# Tuning a Nanobody Against a Stress-Response A/B Barrel Protein

The target is the stress-response A/B barrel domain-containing protein from Verrucomicrobiota, and the binder is a nanobody. Residues are numbered sequentially along each chain.

Target sequence: MIHNVYFWLKKEVTAEQRATFESELKLLPKISYLASGAVGKPAATEARPVTDHSFDYSLSLTFKTMAEHVFYQGDCPDHKRFVDKCKPLFEKVIVYDTEELA

Starting nanobody sequence: QVQLVESGGGLVQAGGSLRLSCAASGFTYKVWRMEWYRQAPGKEREGVAEIYGDGHGTRYADSVKGRFTISRDNAKNTVYLQMNSLKPEDTAVYYCNVEAAESPATLLFYWGQGTQVTVSA

Predicted structure:
């Protein structure tokens, strides 16, 4: 299953806090039990009504099983570290969890 | 406009109890999750307890399990933290966090100003 997250940071976030956020976000794709992972920011594609460039950062994590996703959300130390350090910086978050079509 | 008002902090001796409250007002969105975080001097802010209004229940940090109890009053949009058997290491500023569901898949995050809890030896 694929866990897709888009972050909007608070307007008052400083450059130092933003650097910290980026550093912590880049650690998440490195979690050993993931099938894959990536982080990003809005790409410089054409501005269209269907294209939302307003987010600050994106996260995509592919889990091998639903149990790994449950562990990630509830008990994973790497996820807890990210949330503890970075959640104070969140303004808005959007999540799209997807299952691969068979 | 959204307001979060924390209260109930103070000075207490080790082994004592405090009850924190966070009254949330001005929300036009459904409140999904309410949490308590804390930050001790020189340390990172950490999650302490969380509660959902939809039957997902409660969760606690290992350091407070069995001593702290989170609850909420949905009619008053108020979250509480009952802190028993307090230890000097519980000394911190305690922050209320509210997650509001703006639309499907979208959460907005609100934080209170914090309330000081000091536990003397």
């Amino acid at each position: 299953m694929i866990h897709n997250v888009y972050f909007w940071l608070k307007k008052e976030v400083t450059a130092e806090q933003r650097a910290t956020f980026e550093s912590e976000l880049k650690l998440l794709p490195k979690i050993s039990y993931l099938a894959s992972g990536a982080v990003g920011k809005p790409a410089a594609t054409e501005a269209r009504p269907v294209t939302d460039h307003s987010f600050d950062y994106s996260l995509s994590l592919t889990f091998k099983t639903m149990a790994e996703h449950v562990f990630y959300q509830g008990d994973c130390p790497d996820h807890k570290r990210f949330v503890d350090k970075c959640k104070p910086l969140f303004e808005k978050v959007i999540v799209y969890d997807t299952e691969e079509l068979a | 406009q959204v307001q979060l008002v924390e209260s109930g902090g103070g000075l207490v001796q080790a082994g004592g109890s405090l009850r924190l409250s966070c009254a949330a007002s001005g929300f036009t969105y459904k409140v999904w999750r309410m949490e308590w975080y804390r930050q001790a001097p020189g340390k990172e802010r950490e999650g302490v307890a969380e509660i959902y209004g939809d039957g997902h229940g409660t969760r606690y940090a290992d350091s407070v399990k069995g001593r702290f109890t989170i609850s909420r009053d949905n009619a008053k949009n108020t979250v509480y933290l009952q802190m028993n058997s307090l230890k000097p290491e519980d000394t911190a500023v305690y922050y209320c966090n509210v997650e509001a569901a703006e639309s499907p898949a979208t959460l907005l995050f609100y934080w209170g100003q914090g309330t000081q809890v000091t536990v003397s030896a």

Every structure and every verdict on binding below is computed from a modelled interface, not measured.

1. The first mutant has two changes in CDR3, the binder's longest loop: alanine in place of Leu107 and isoleucine in place of Leu108. It is less likely to bind, by the model, so the starting nanobody remains the best design so far. There, the backbone of Leu107 hydrogen-bonds to the backbone of the target's Val93, and Leu108 rests against the target's Lys92. The mutant gives no pose clear enough to show what replaces these contacts. Alanine's smaller greasy side chain may be part of the problem, but the two changes are not separated.

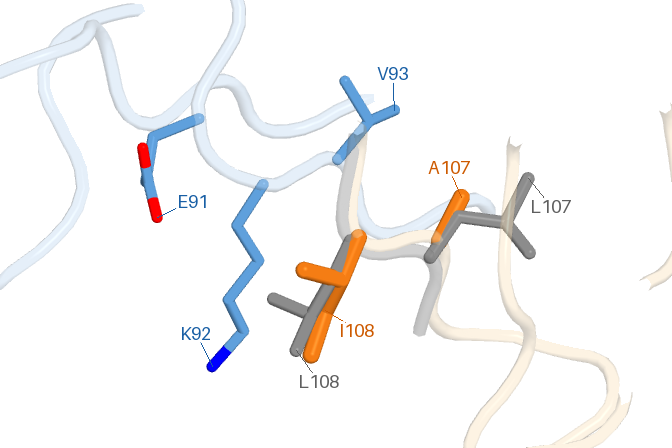
Alanine in place of Leu107 and isoleucine in place of Leu108, near target Glu91, Lys92 and Val93, with old side chains gray, new ones orange and target residues blue. Each close-up shows one of several predicted models, with close polar atoms joined by dashes; a bond that most other predictions lack is treated as absent in the text.

2. The next mutant carries four CDR3 changes: tryptophan in place of Asn97, phenylalanine in place of Thr106, tyrosine in place of Leu107 and histidine in place of Leu108. The modelled interaction gets much weaker, and none of them is kept. In the best design so far, Asn97 hydrogen-bonds to the target's Lys87, and Thr106 touches the target's Lys92 and Ile94. The model settles on no reliable arrangement for the new residues. Tryptophan and phenylalanine are far bulkier than what they replace, so crowding is a possible cause.

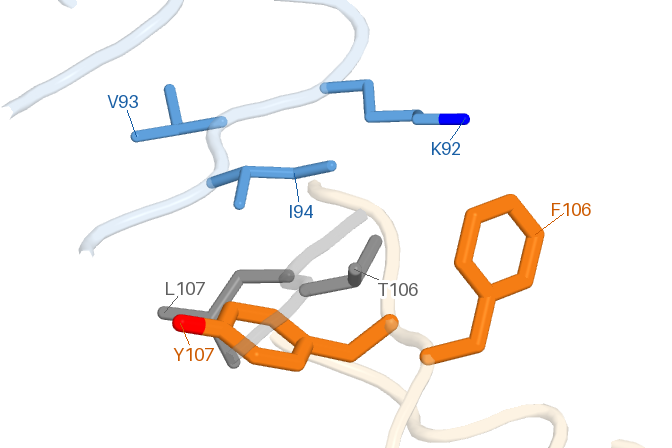
Phenylalanine in place of Thr106 and tyrosine in place of Leu107, laid onto the earlier design's pose, near target Lys92, Val93 and Ile94.

3. This mutant has arginine in place of Gly47, in the framework, plus aspartate in place of Asn97 and valine in place of Ala105, both in CDR3. Together they are predicted to be harmless, with no real gain, and the best design so far stands. The contacts shift in both directions. Asp97 forms a salt bridge with the target's Lys87, as opposite charges can, and Val105 adds contact with the target's Ile94 while keeping its backbone bond to Val95. Against that, the backbone bond from Gly47 to the target's Asp84 gives way to a light touch by Arg47, and the binder's Tyr37 loses its contact with Lys87. These shifts may roughly cancel.

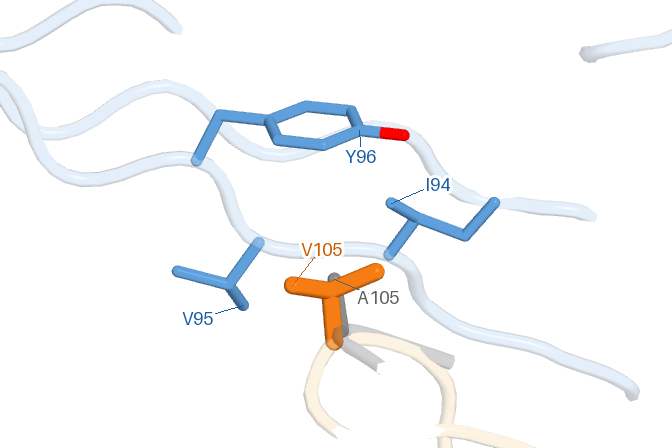
Valine in place of Ala105, near target Ile94, Val95 and Tyr96.

4. Here isoleucine stands in place of Thr106 and tyrosine in place of Phe109, both in CDR3. Predicted affinity is much lower, and neither change is carried forward. Phe109 is a busy residue: its side chain lies against the target's Lys87, Phe90, Lys92 and Val93, and its backbone bonds to Glu91. The mutant has no trustworthy pose. Tyrosine differs from phenylalanine only by a polar hydroxyl, which may sit poorly among greasy neighbors, though the change at 106 could matter as much.

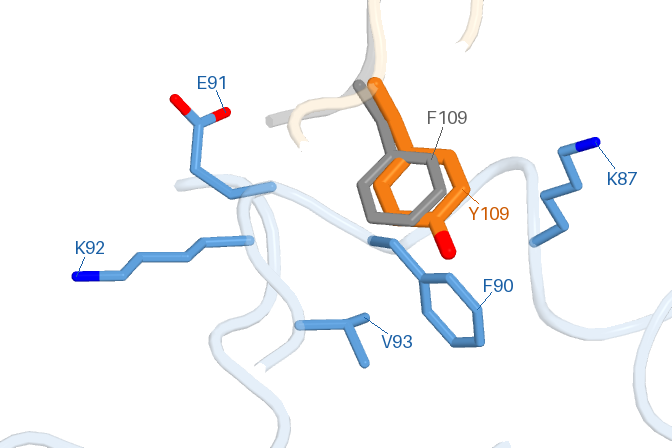
Tyrosine in place of Phe109, near target Lys87, Phe90, Glu91, Lys92 and Val93.

5. Three changes come next: glutamine in place of Glu46, in the framework, and tyrosine in place of Leu107 with isoleucine in place of Leu108, in CDR3. The mutant is far less likely to bind, by the model, and the best design so far is still the starting one. Glu46 only grazes the target's Asp84 there, so little contact is at stake at that position. With no dependable pose for the mutant, the contacts do not say which change does the damage.

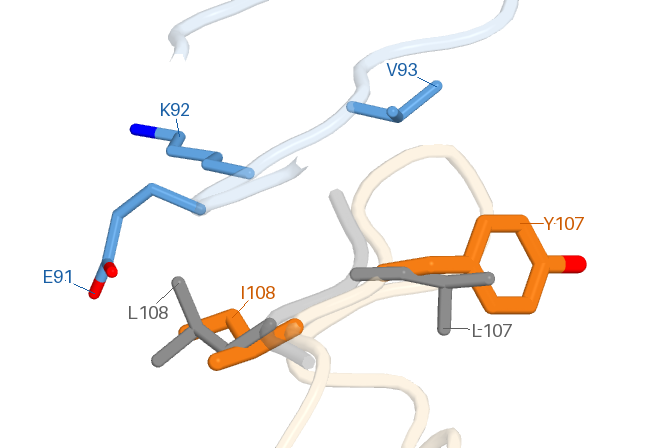
Tyrosine in place of Leu107 and isoleucine in place of Leu108, near target Glu91, Lys92 and Val93.

6. This mutant has proline in place of Lys30, in CDR1, and tyrosine in place of both Leu107 and Leu108. The modelled interaction gets stronger, and all three changes enter the best design so far. Tyr107 keeps the backbone bond to the target's Val93, Tyr108 still lies against Lys92, and the backbone of Phe109 gains a bond to the target's Lys10. Position 30 has no steady contact before or after. An aromatic ring can sit favorably beside a positively charged lysine, which may help at 108, but no single change is isolated.

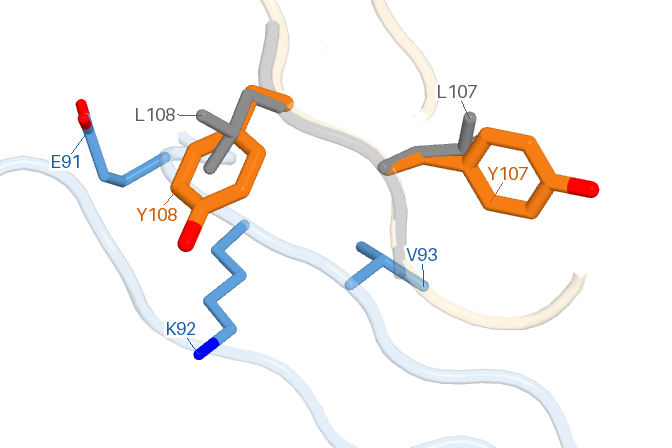
Tyrosine in place of Leu107 and tyrosine in place of Leu108, near target Glu91, Lys92 and Val93.

7. Two CDR3 changes follow: lysine in place of Ala101 and serine in place of Ala105. The pair is predicted to be harmless but no improvement, so neither is kept. Position 101 does not steadily touch the target in either design. Ser105 retains what Ala105 has, a backbone bond to the target's Val95 and contact with Tyr96. Serine is nearly as small as alanine, which probably explains why the swap is tolerated.

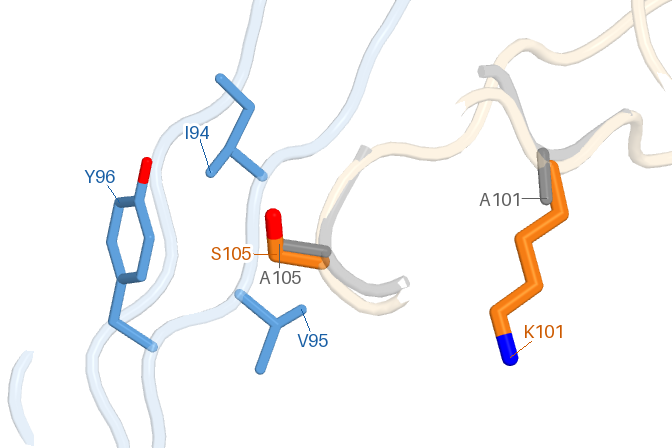
Serine in place of Ala105 and lysine in place of Ala101, near target Ile94, Val95 and Tyr96.

8. The next mutant again has serine in place of Ala105, now with leucine in place of Tyr108. The model shows a predicted loss, and the best design so far keeps Ala105 and Tyr108. The listed contacts do not change: residue 105 still meets the target's Val95 and Tyr96, and Leu108 still rests on Lys92. Since serine at 105 sits in a neutral mutant just before, suspicion falls on leucine, which has no aromatic ring to offer the lysine.

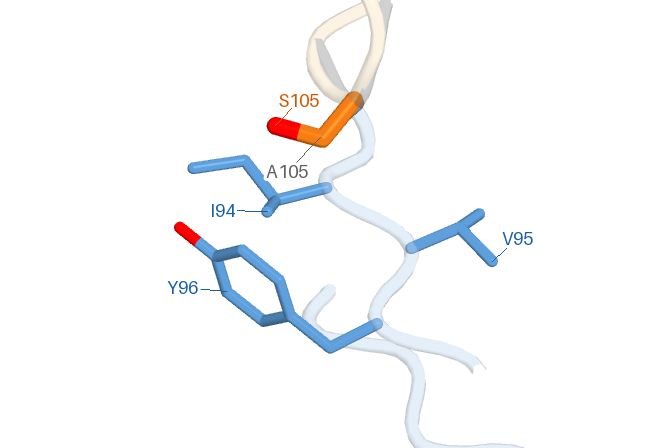
Serine in place of Ala105, near target Ile94, Val95 and Tyr96.

9. Serine in place of Ala105 appears once more, this time with leucine in place of Ala100, also in CDR3. This mutant is more likely to bind, by the model, and both changes join the best design so far. Ser105 holds the same contacts with the target's Val95 and Tyr96 as alanine does, and residue 100 has no steady contact with the target before or after. The contacts therefore do not explain the gain, and it cannot be assigned to either change.

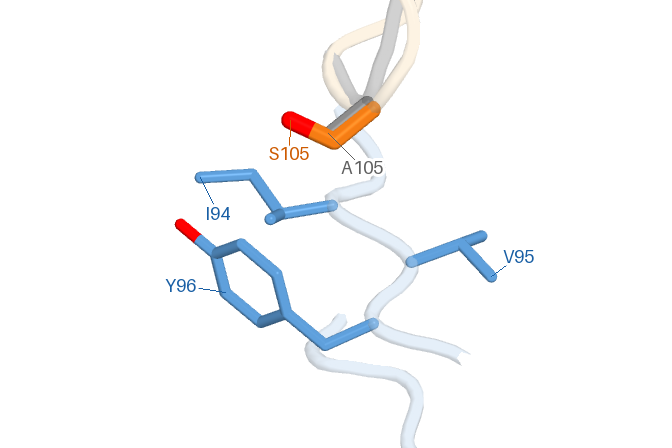
Serine in place of Ala105, near target Ile94, Val95 and Tyr96.

10. Four changes are combined here: glutamine in place of Gly47, tyrosine in place of Thr106, glutamate in place of Tyr107 and methionine in place of Phe109. Together they are predicted to be very harmful, and all are dropped. They replace residues that meet the target at Asp84, along Lys92 to Ile94, and around Phe90, and the model offers no firm pose in exchange. Methionine is greasy but not aromatic, so losing the ring at 109 may contribute; the other three changes remain equally open to blame.

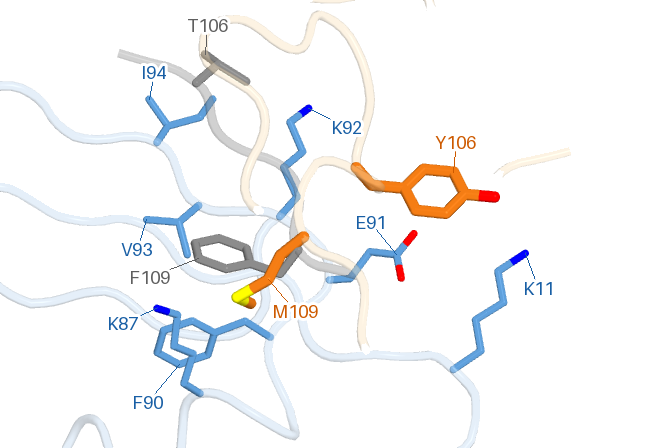
Methionine in place of Phe109 and tyrosine in place of Thr106, laid onto the earlier design's pose, near target Lys11, Lys87, Phe90, Glu91, Lys92, Val93 and Ile94.

11. In this mutant, glycine takes the place of Tyr107 and valine the place of Tyr108. Predicted affinity is far lower, and both tyrosines stay. In the best design so far they supply the backbone bond to the target's Val93 and the contact with Lys92. No clear pose emerges for the replacements. Both are much smaller and neither is aromatic, so the lost side-chain surface is a likely reason, without showing which position matters more.

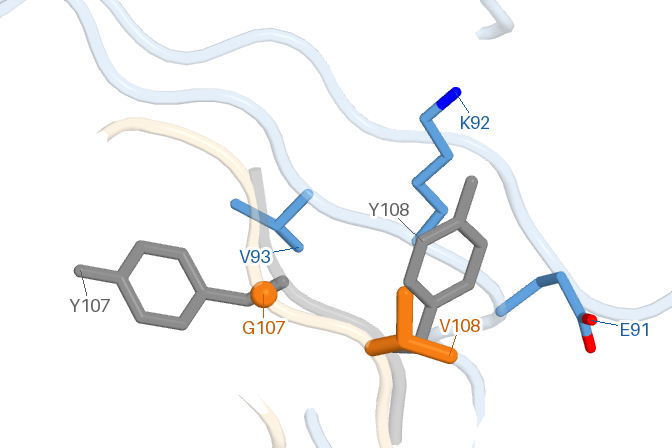
Glycine in place of Tyr107 and valine in place of Tyr108, near target Glu91, Lys92 and Val93.

12. Two framework changes come together: valine in place of Glu46 and isoleucine in place of Val48. The result is a predicted gain, and both are carried forward. Glu46 barely meets the target's Asp84, whereas Val46 rests against it. The backbone of neighboring Gly47 adds a bond to the target's Lys80, while the binder's Tyr37 loses contact with Lys87. Removing a negative charge beside the negative Asp84 plausibly helps. Residue 48 has no steady contact, so its share is unknown.

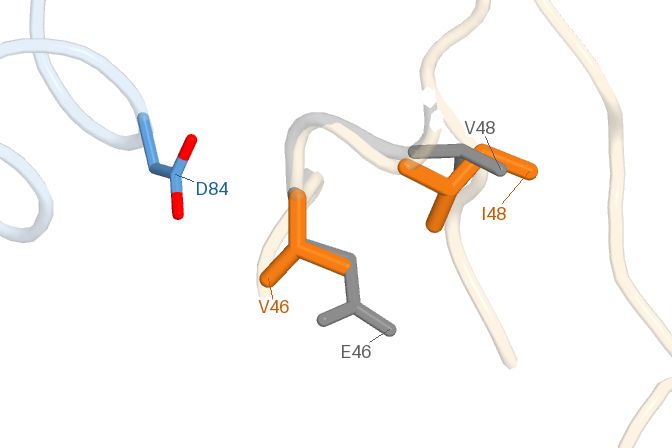
Valine in place of Glu46 and isoleucine in place of Val48, near target Asp84.

13. This mutant has phenylalanine in place of Val46, leucine in place of Glu99, aspartate in place of Ser105 and glycine in place of Phe109. The modelled interaction becomes much weaker, and the best design so far is unchanged. Before the changes, Glu99 forms a salt bridge with the target's Lys87 and Phe109 covers several target residues. Afterward the model has no pose worth reading. Leucine has no charge to pair with the lysine, a probable loss, but four changes at once leave the blame shared.

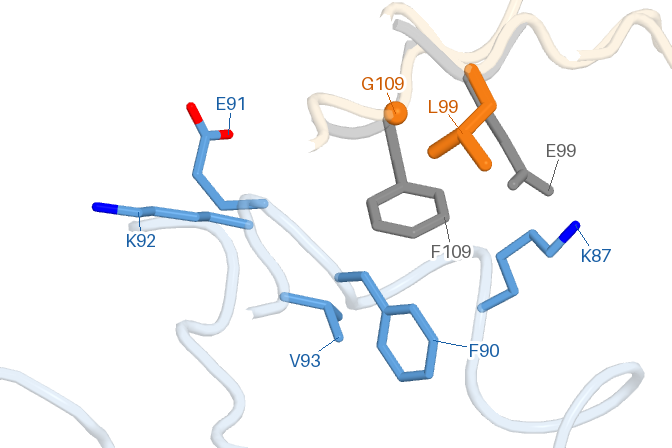
Glycine in place of Phe109 and leucine in place of Glu99, laid onto the earlier design's pose, near target Lys87, Phe90, Glu91, Lys92 and Val93.

14. Three neighboring CDR3 residues change: methionine in place of Thr106, phenylalanine in place of Tyr108 and methionine in place of Phe109. The mutant is much less likely to bind, by the model, and none is kept. Phe108 retains an aromatic ring for the target's Lys92 and loses only the hydroxyl, while Met109 gives up the ring that faces Phe90. That second loss may weigh more, but the pose is too uncertain to tell.

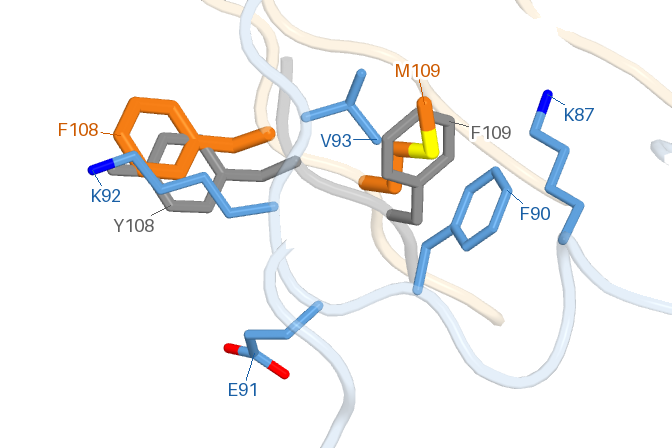
Methionine in place of Phe109 and phenylalanine in place of Tyr108, near target Lys87, Phe90, Glu91, Lys92 and Val93.

15. Arginine in place of Gly47 now comes with tryptophan in place of Phe109. Predicted affinity falls sharply, and the best design so far keeps both original residues. Gly47 bonds through its backbone to the target's Lys80 and Asp84, and no dependable pose shows what Arg47 does instead. Arginine at 47 is part of a neutral mutant earlier, in a different background, so tryptophan is the stronger suspect. It is larger than phenylalanine and may not fit.

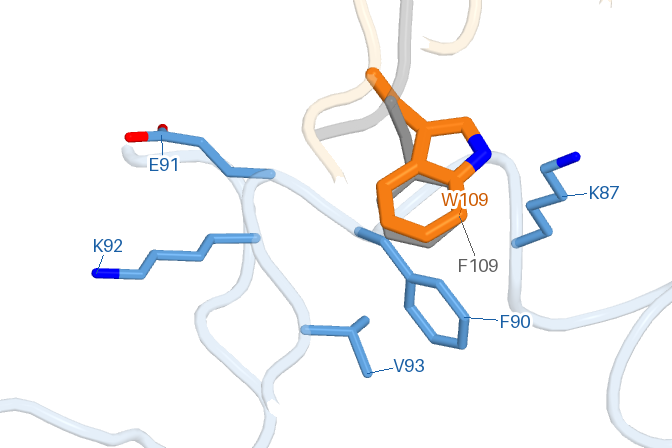
Tryptophan in place of Phe109, near target Lys87, Phe90, Glu91, Lys92 and Val93.

16. Glutamate replaces Tyr29, in CDR1, and proline replaces Glu102, in CDR3. The two changes are predicted to be harmless, and with no clear gain they are not adopted. Neither position has a steady contact with the target before or after, which fits the small effect.

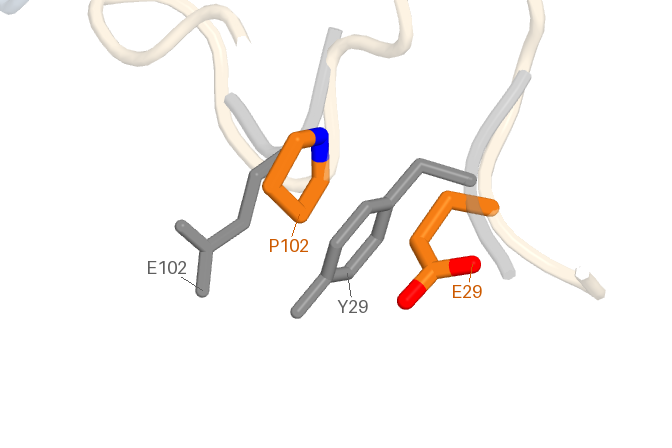
Glutamate in place of Tyr29 and proline in place of Glu102, with no target residue close enough to be drawn.

17. The same two changes, glutamate in place of Tyr29 and proline in place of Glu102, return with glutamine in place of Glu50, in CDR2, and lysine in place of Ala101. This mutant is more likely to bind, by the model, and all four changes are kept. None of the four positions steadily touches the target. Elsewhere, Tyr107 gains contact with the target's Val95 and Phe109 loses its contact with Lys92. The gain appears only once the changes at 50 and 101 are added, but the contacts do not explain how they act.

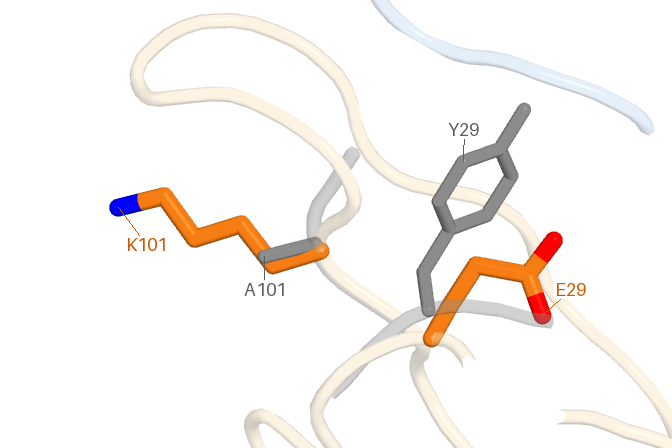
Glutamate in place of Tyr29 and lysine in place of Ala101, with no target residue close enough to be drawn.

This last mutant is the overall best, and its predicted binding is far better than that of the starting nanobody.

Final nanobody sequence: QVQLVESGGGLVQAGGSLRLSCAASGFTEPVWRMEWYRQAPGKERVGIAQIYGDGHGTRYADSVKGRFTISRDNAKNTVYLQMNSLKPEDTAVYYCNVELKPSPSTYYFYWGQGTQVTVSA

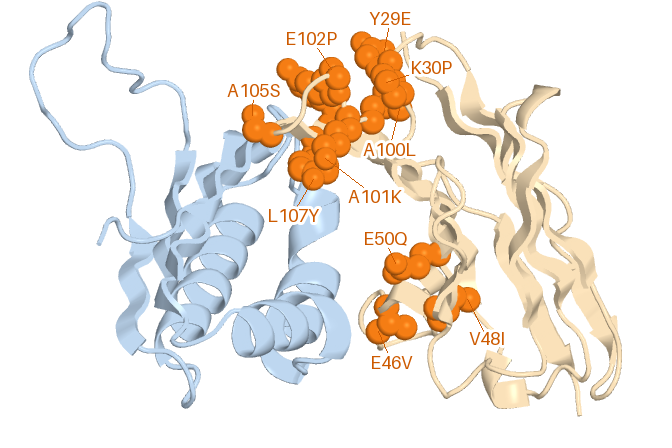
The whole final complex, with the target pale blue, the binder pale orange and the side chains that differ from the start shown as orange spheres.

What does this target want from a binder? The predictions favor a CDR3 stretch, residues 105 to 109, that runs along target residues Glu91 to Tyr96 and bonds to them backbone to backbone. Position 109 favors phenylalanine: tyrosine, tryptophan, methionine and glycine all occur in much weaker mutants, though never alone. Position 108 favors tyrosine beside Lys92, since going back to leucine probably costs binding. Tyrosine at 107 does well next to Tyr108 but not in the mutants that pair it with isoleucine or histidine. Threonine is the safest choice at 106, where every replacement comes with a large predicted loss, again in company. Position 105 accepts small residues such as alanine or serine, and valine appears harmless.

Lys87 calls for negative charge, supplied by Glu35 and Glu99, although Glu35 is never varied. Near Asp84, valine at 46 looks better than glutamate, and glycine at 47 is the safe choice.

The predictions advise against shrinking or reshaping the 106 to 109 stretch, and against changing several of its residues at once. Changes away from the contacts, as at 50, 100 and 101, can accompany gains, but for reasons the modelled contacts leave open.